The target is an ArsR-type helix-turn-helix protein from Bacillus, or possibly just one domain of it. Its binding site is mostly helical and combines the beginning of the chain with a stretch near the end.

Target sequence: MTNVFYMELNDLNHELERSAEILRVLAHPVRLQIVHQLVRKQTLNVTELQQILTLPQSTVSQHLHKMRNHKVLSHERKGTEVFYRVDDKQVKQALYVLMG

The starting design is a 79-residue minibinder with two helices facing that site: MSKEQIKKLLRAFIKYQKKMIKRLQKVKARIEAYLEELEKNGASEEEIEEVKKLLAMAKRMLKEASEDLGALKEMLAAV

All structures and outcomes here come from a prediction model, with nothing measured in the lab. Each variant makes replacements in the baseline, the best binder so far, and is compared with it.

## Variant 1: positions 9 and 31

With L to Y at position 9 and I to R at position 31, computed binding goes down sharply. The new tyrosine reaches the target's H36 and M99. The arginine gives up the isoleucine's packing on the target's F5 and hydrogen bonds to its N13 and L9 backbone. The whole binder shifts, pulling its F13 off the target's I22 and A94, which suggests that new hydrogen bonds do not make up for disturbed packing.

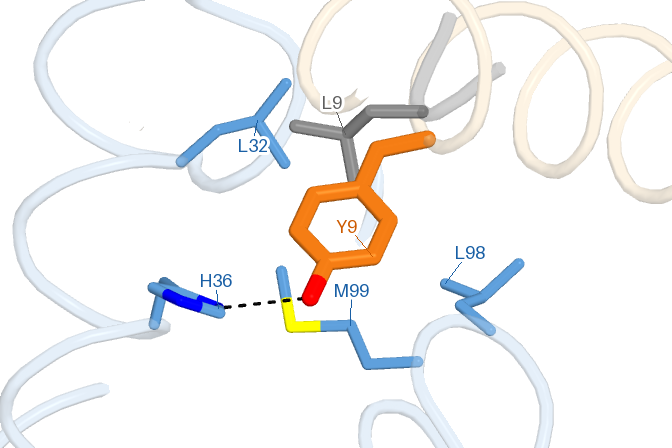
L to Y at position 9 by the target's L32, H36, L98 and M99, with the old binder laid onto the new pose (old side chain gray, new orange, target blue). Here and below, any dashes link polar atoms that lie close in one sampled model; the text goes by what most predictions agree on, which may be fewer bonds.

## Variant 2: positions 1, 23, 44 and 72

Replacing M to I at position 1, R to K at 23, S to P at 44 and L to A at 72 leaves predicted binding about level. Residue 1 keeps the target's L32 but trades H36 and L98 for Q33. The lysine loses a salt bridge to the target's E15, the alanine only grazes its L23, and position 44 stays off the interface. These losses seem tolerable, but the baseline stays.

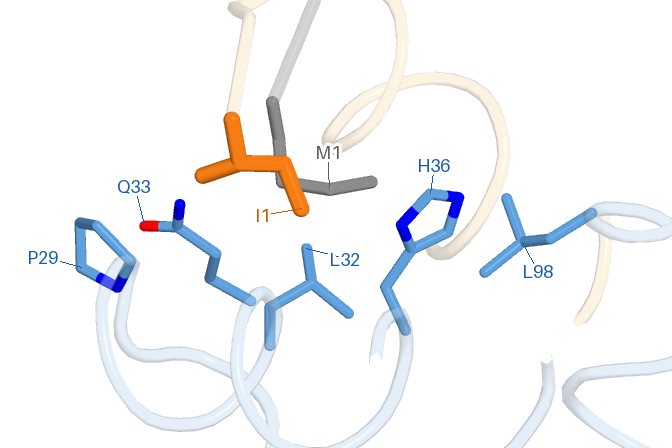
M to I at position 1, near the target's L32, Q33, H36 and L98.

## Variant 3: positions 17 and 54

Q to N at position 17 and L to W at position 54 are predicted to impair binding. Position 17 is marginal either way. Leucine 54 lies against the target's T2, F5 and Y6, while tryptophan keeps only F5, so the large ring may fit poorly here.

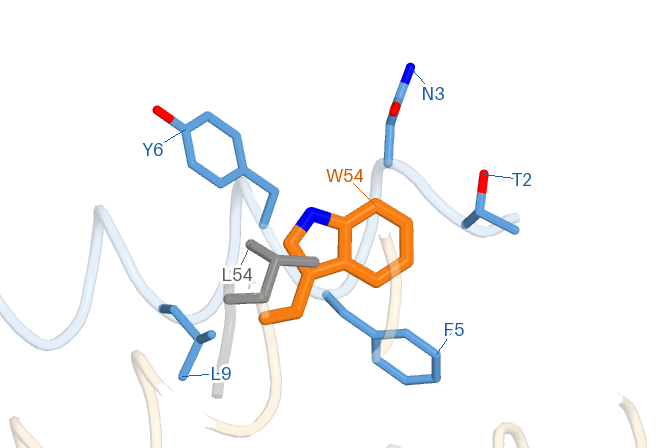
L to W at position 54, beside the target's T2, F5 and Y6.

## Variant 4: positions 30 and 61

After R to F at position 30 and M to L at position 61, the modelled interface is much the same. Phenylalanine still rests on the target's F5 but cannot pair with its E8, which the binder's R23 picks up, perhaps in compensation. Leucine 61 keeps the target's L9 and N13 and lets go of L12. Neither replacement is kept.

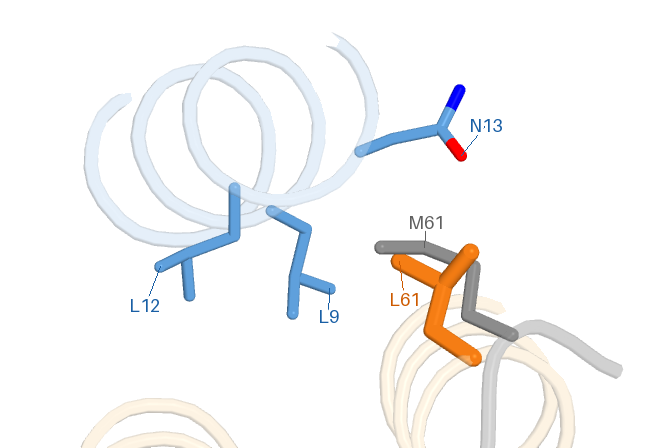
M to L at position 61, with the target's L9, L12 and N13.

## Variant 5: positions 50 and 61

E to D at position 50 and M to Y at position 61 make the design about as likely to bind, by the model. Residue 50 loses a faint contact with the target's T2. The tyrosine exchanges packing on the target's L12 for a hydrogen bond to N10, so position 61 appears to accept varied shapes. The baseline is unchanged.

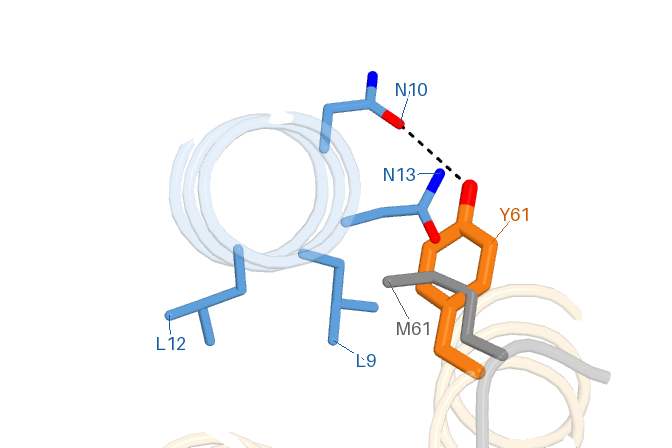
M to Y at position 61, among the target's L9, N10, L12 and N13.

## Variant 6: positions 12 and 64

With A to V at position 12 and E to R at position 64, computed binding goes up. Alanine hardly reaches the target's V97, whereas valine's two extra methyl groups settle against both A94 and V97. Arginine 64 comes just within reach of the target's oppositely charged E17. Filling a hydrophobic gap is a plausible cause, though the two replacements are not tested apart. Both enter the baseline.

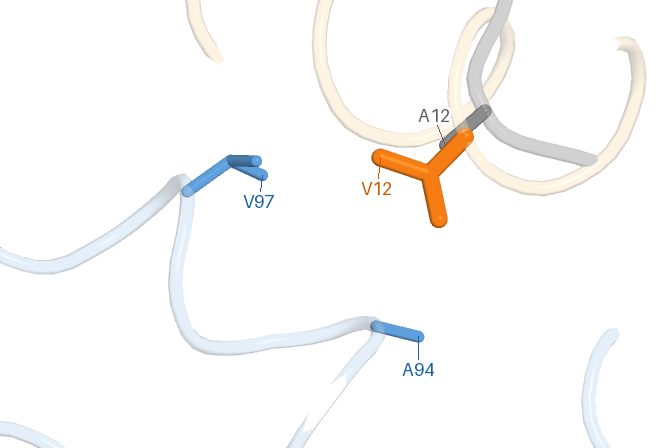
A to V at position 12, facing the target's A94 and V97.

## Variant 7: positions 24 and 30

L to F at position 24 and R to H at position 30 make the modelled interface deteriorate badly. The phenylalanine spreads from the target's L12 to L9, N13 and L16, and the histidine loses the salt bridge to its E8. Farther away, the binder's M1 and Q5 leave the target's L98. Since position 30 gave up that bridge harmlessly in variant 4, crowding at 24 is the likelier culprit, despite the added contacts.

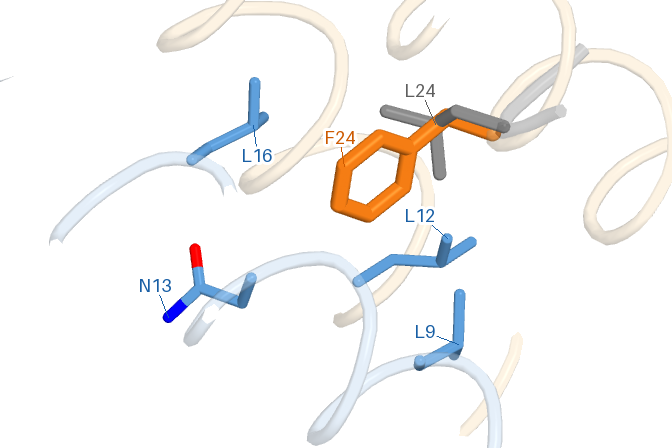
L to F at position 24, against the target's L9, L12, N13 and L16.

## Variant 8: positions 13, 34, 54 and 72

F to M at position 13, Y to I at 34, L to Y at 54 and L to R at 72 make the design far less likely to bind, by the model. Phenylalanine 13 spans the target's I22, L23, L26 and A94, while methionine reaches only the first two. Arginine 72 brings a positive charge close to the target's R24. Residues 34 and 54 keep their partners, so lost packing and charge repulsion are the clearest suspects.

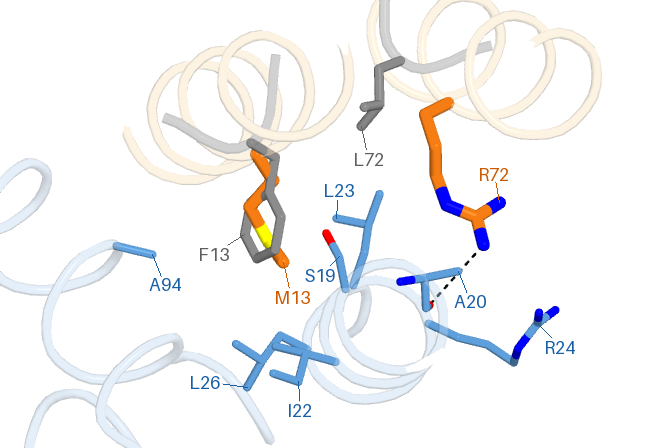
F to M at position 13 and L to R at position 72, with the target's I22, L23, R24, L26 and A94.

## Variant 9: positions 16, 20, 27 and 54

Computed binding holds steady with Y to R at position 16, M to L at 20, V to I at 27 and L to A at 54. The arginine forms a salt bridge with the target's E15 and hydrogen bonds with S19 and Q90. Leucine 20 adds the target's L12, residue 27 keeps its partners, and alanine 54 retains the target's Y6 but loses T2. Gains and losses may cancel, and nothing is carried forward.

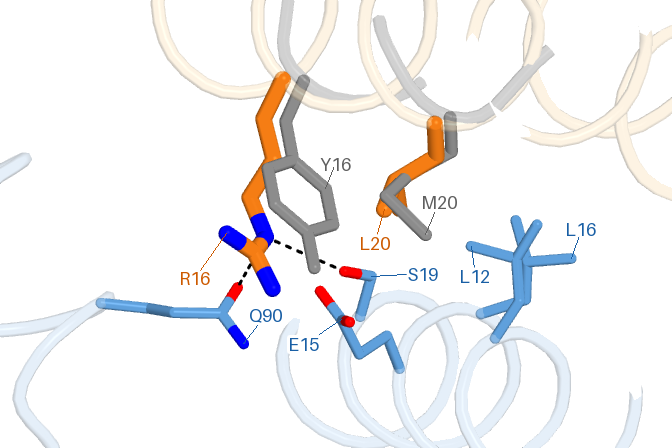
M to L at position 20 and Y to R at position 16, by the target's L12, E15, L16, S19 and Q90.

## Variant 10: positions 1 and 23

M to F at position 1 and R to N at position 23 send computed binding down. The phenylalanine adds the target's H36 to L32 and L98, while the asparagine keeps its L12 but loses the bridge to E15. That bridge also vanished in variant 2 without a net cost, so the contacts do not fully explain this drop.

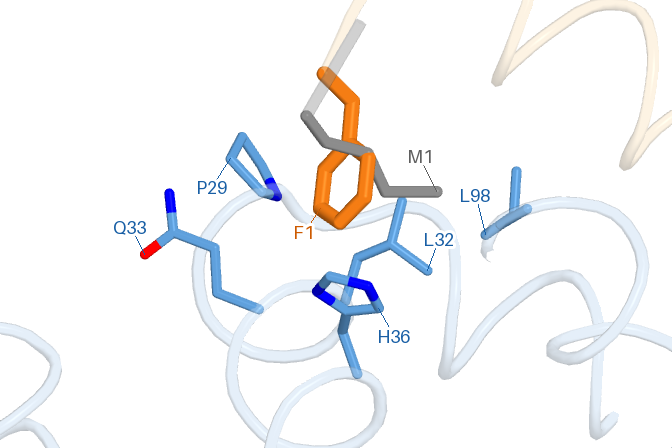
M to F at position 1, near the target's L32, H36 and L98.

## Variant 11: positions 10 and 23

L to Y at position 10 and R to A at position 23 have little predicted effect on binding. Tyrosine makes firmer contact with the target's L23 than leucine does. Alanine still touches the target's L12 but has no charge to offer E15, another hint that this bridge is dispensable. The baseline stands.

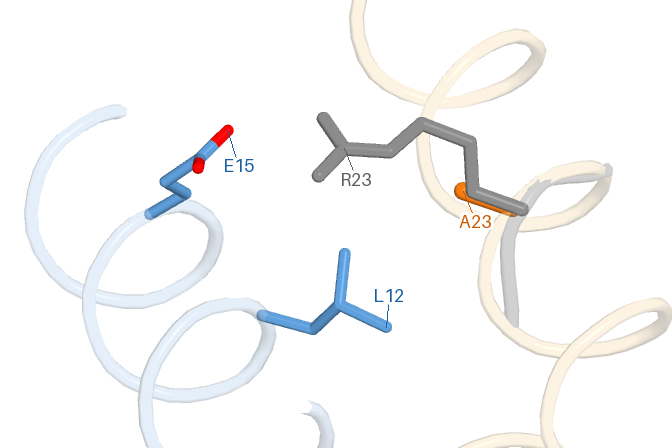
R to A at position 23, with the target's L12 and E15.

## Variant 12: positions 13 and 65

F to L at position 13 and A to D at position 65 are predicted to impair binding severely. Leucine keeps only the target's L23, abandoning I22, L26 and A94. Aspartate puts a charge against the target's hydrophobic L16, where it is probably costly to shield from water. Either could be responsible, but both variants that remove the ring at 13 fare very poorly.

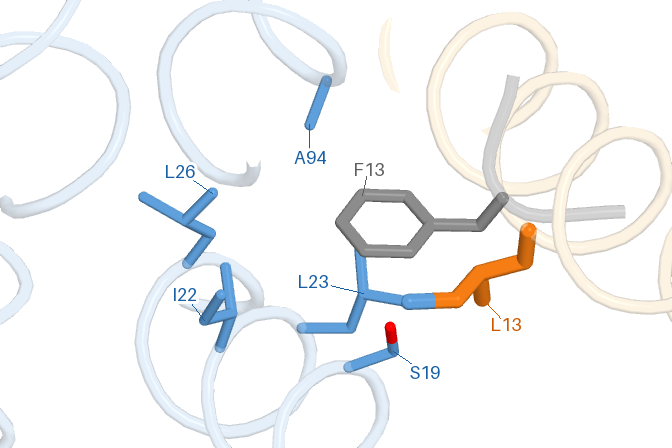
F to L at position 13, facing the target's I22, L23, L26 and A94.

## Variant 13: positions 9 and 24

The modelled interface improves with L to V at position 9 and L to I at position 24. Residue 9 moves from the target's A94 and L95 to L95 and L98, while residue 24 stays on its L12. The binder's K8 also gains the target's L98, and its Y16 turns from E15 and S19 toward Q90. Compact, branched side chains may let the helix sit more comfortably. Both replacements join the baseline.

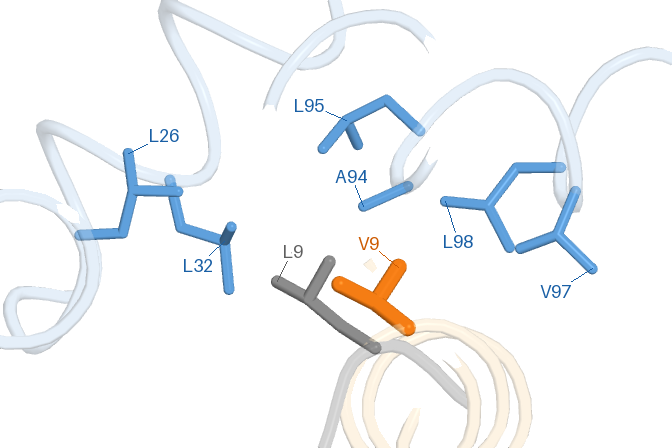
L to V at position 9, beside the target's A94, L95 and L98.

## Variant 14: positions 9, 23, 54 and 57

V to L at position 9, R to L at 23, L to M at 54 and M to I at 57 leave the design less likely to bind, by the model. The restored leucine 9 touches the target's A94 instead of L95 and L98. Residue 23 loses its salt bridge, and residue 54 loses the target's L9, which residue 57 retains. The result fits a preference for valine at 9 without isolating it.

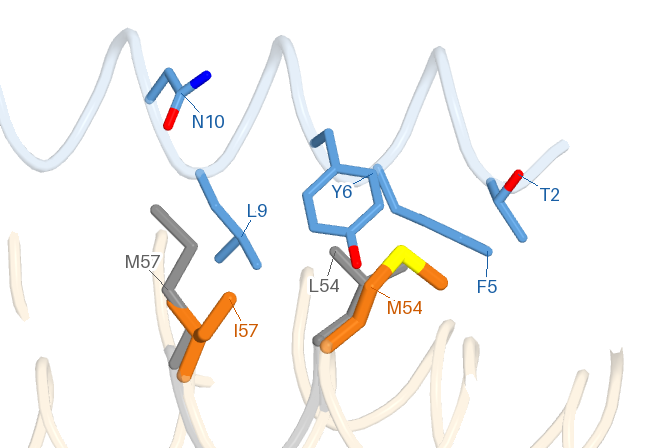
L to M at position 54 and M to I at position 57, along the target's T2, F5, Y6 and L9.

## Variant 15: positions 16 and 23

Y to Q at position 16 and R to K at position 23 barely move computed binding. Glutamine keeps the tyrosine's hydrogen bond to the target's Q93 but not its packing on Q90, and lysine loses the bridge to E15. A polar group may be enough at 16. The baseline remains.

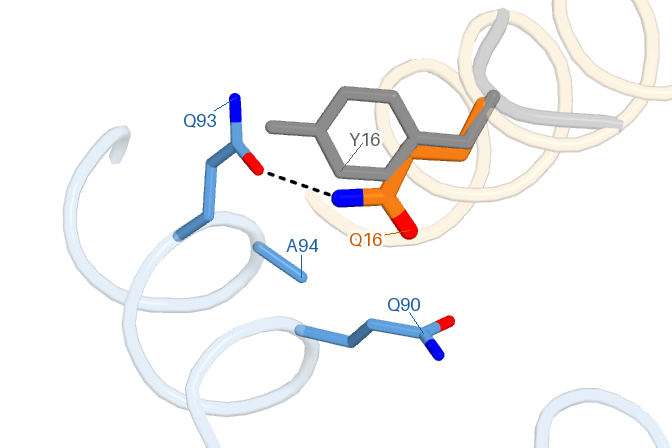
Y to Q at position 16, near the target's Q90 and Q93.

## Variant 16: positions 6, 10, 20 and 53

I to V at position 6, L to F at 10, M to L at 20 and K to G at 53 are predicted to improve binding. Valine 6 meets the target's L32 more firmly, and phenylalanine 10 brushes its L23. Leucine 20 keeps the target's E15 and L16, while position 53 stays out of contact. The binder's M75 gains the target's L23 and A27, as its F13 releases L23. The benefit may lie in this repacking, with no single replacement clearly responsible. All four are carried forward.

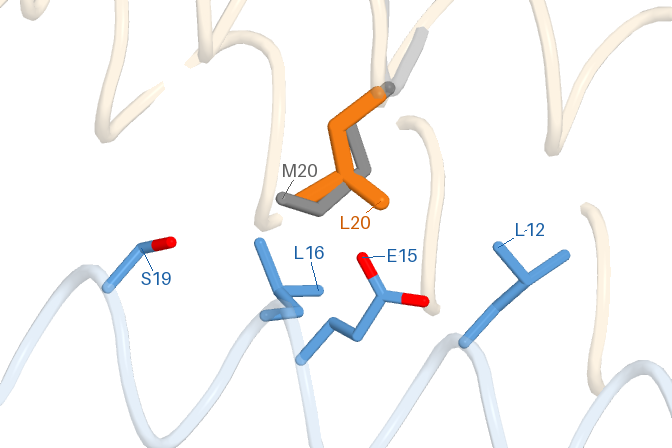
M to L at position 20, with the target's L12, E15 and L16.

## Variant 17: positions 23 and 30

With R to K at both positions 23 and 30, the modelled interface is essentially unchanged. The lysines preserve the salt bridges to the target's E15 and E8 and the packing on L12 and F5. Like arginine, they offer a positive tip on a long carbon chain. The baseline keeps its arginines.

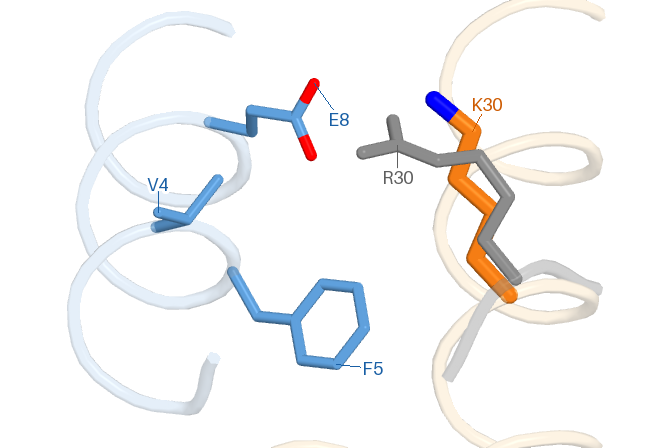
R to K at position 30, beside the target's F5 and E8.

## Variant 18: positions 8 and 27

Computed binding goes down after K to Y at position 8 and V to I at position 27. Residue 8 switches from the target's L98 to V97, and the binder's V9 and V12 lose L98 and V97 respectively. Isoleucine 27 adds the target's F5 and E8 to L9. Because it was tolerated in variant 9, the tyrosine seems the likelier source of trouble.

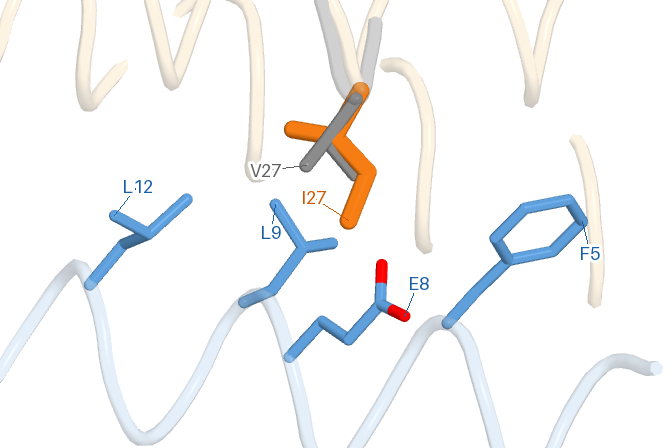
V to I at position 27, against the target's F5, E8 and L9.

## The final design

The best design is variant 16, which also carries the replacements from variants 6 and 13. By the model it is far more likely to bind than the start, and its interface is predicted with confidence.

Final sequence: MSKEQVKKVFRVFIKYQKKLIKRIQKVKARIEAYLEELEKNGASEEEIEEVKGLLAMAKRMLKRASEDLGALKEMLAAV

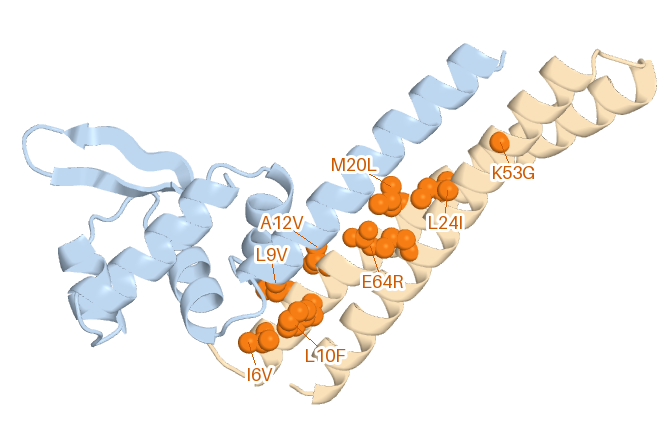
The final complex, with the target pale blue, the binder pale orange and side chains that differ from the start as orange spheres.

## What this target wants

The predictions favor well-fitted hydrophobic packing, although every variant combines replacements and so single-position lessons are inferences. Keep phenylalanine at binder position 13, against the target's I22, L26 and A94. Support it with valines at 6, 9 and 12, facing the target's L32 and its patch from A94 to L98. Along the target's F5, L9, L12 and L16, the favored design uses aliphatic side chains at 20, 24, 27, 31 and 54, and alanine at 65. Leucine 72 and methionine 75 cover the target's L23.

Polar contacts look more negotiable. Position 16 accepts several hydrogen-bonding side chains, position 61 tolerates methionine, leucine or tyrosine, and the salt bridges from 23 and 30 can each be lost without a net predicted cost. The predictions argue against bulky rings at 8, 9, 24 and 54, against charges at the hydrophobic contacts of 31 and 65, and against a positive residue at 72, next to the target's R24.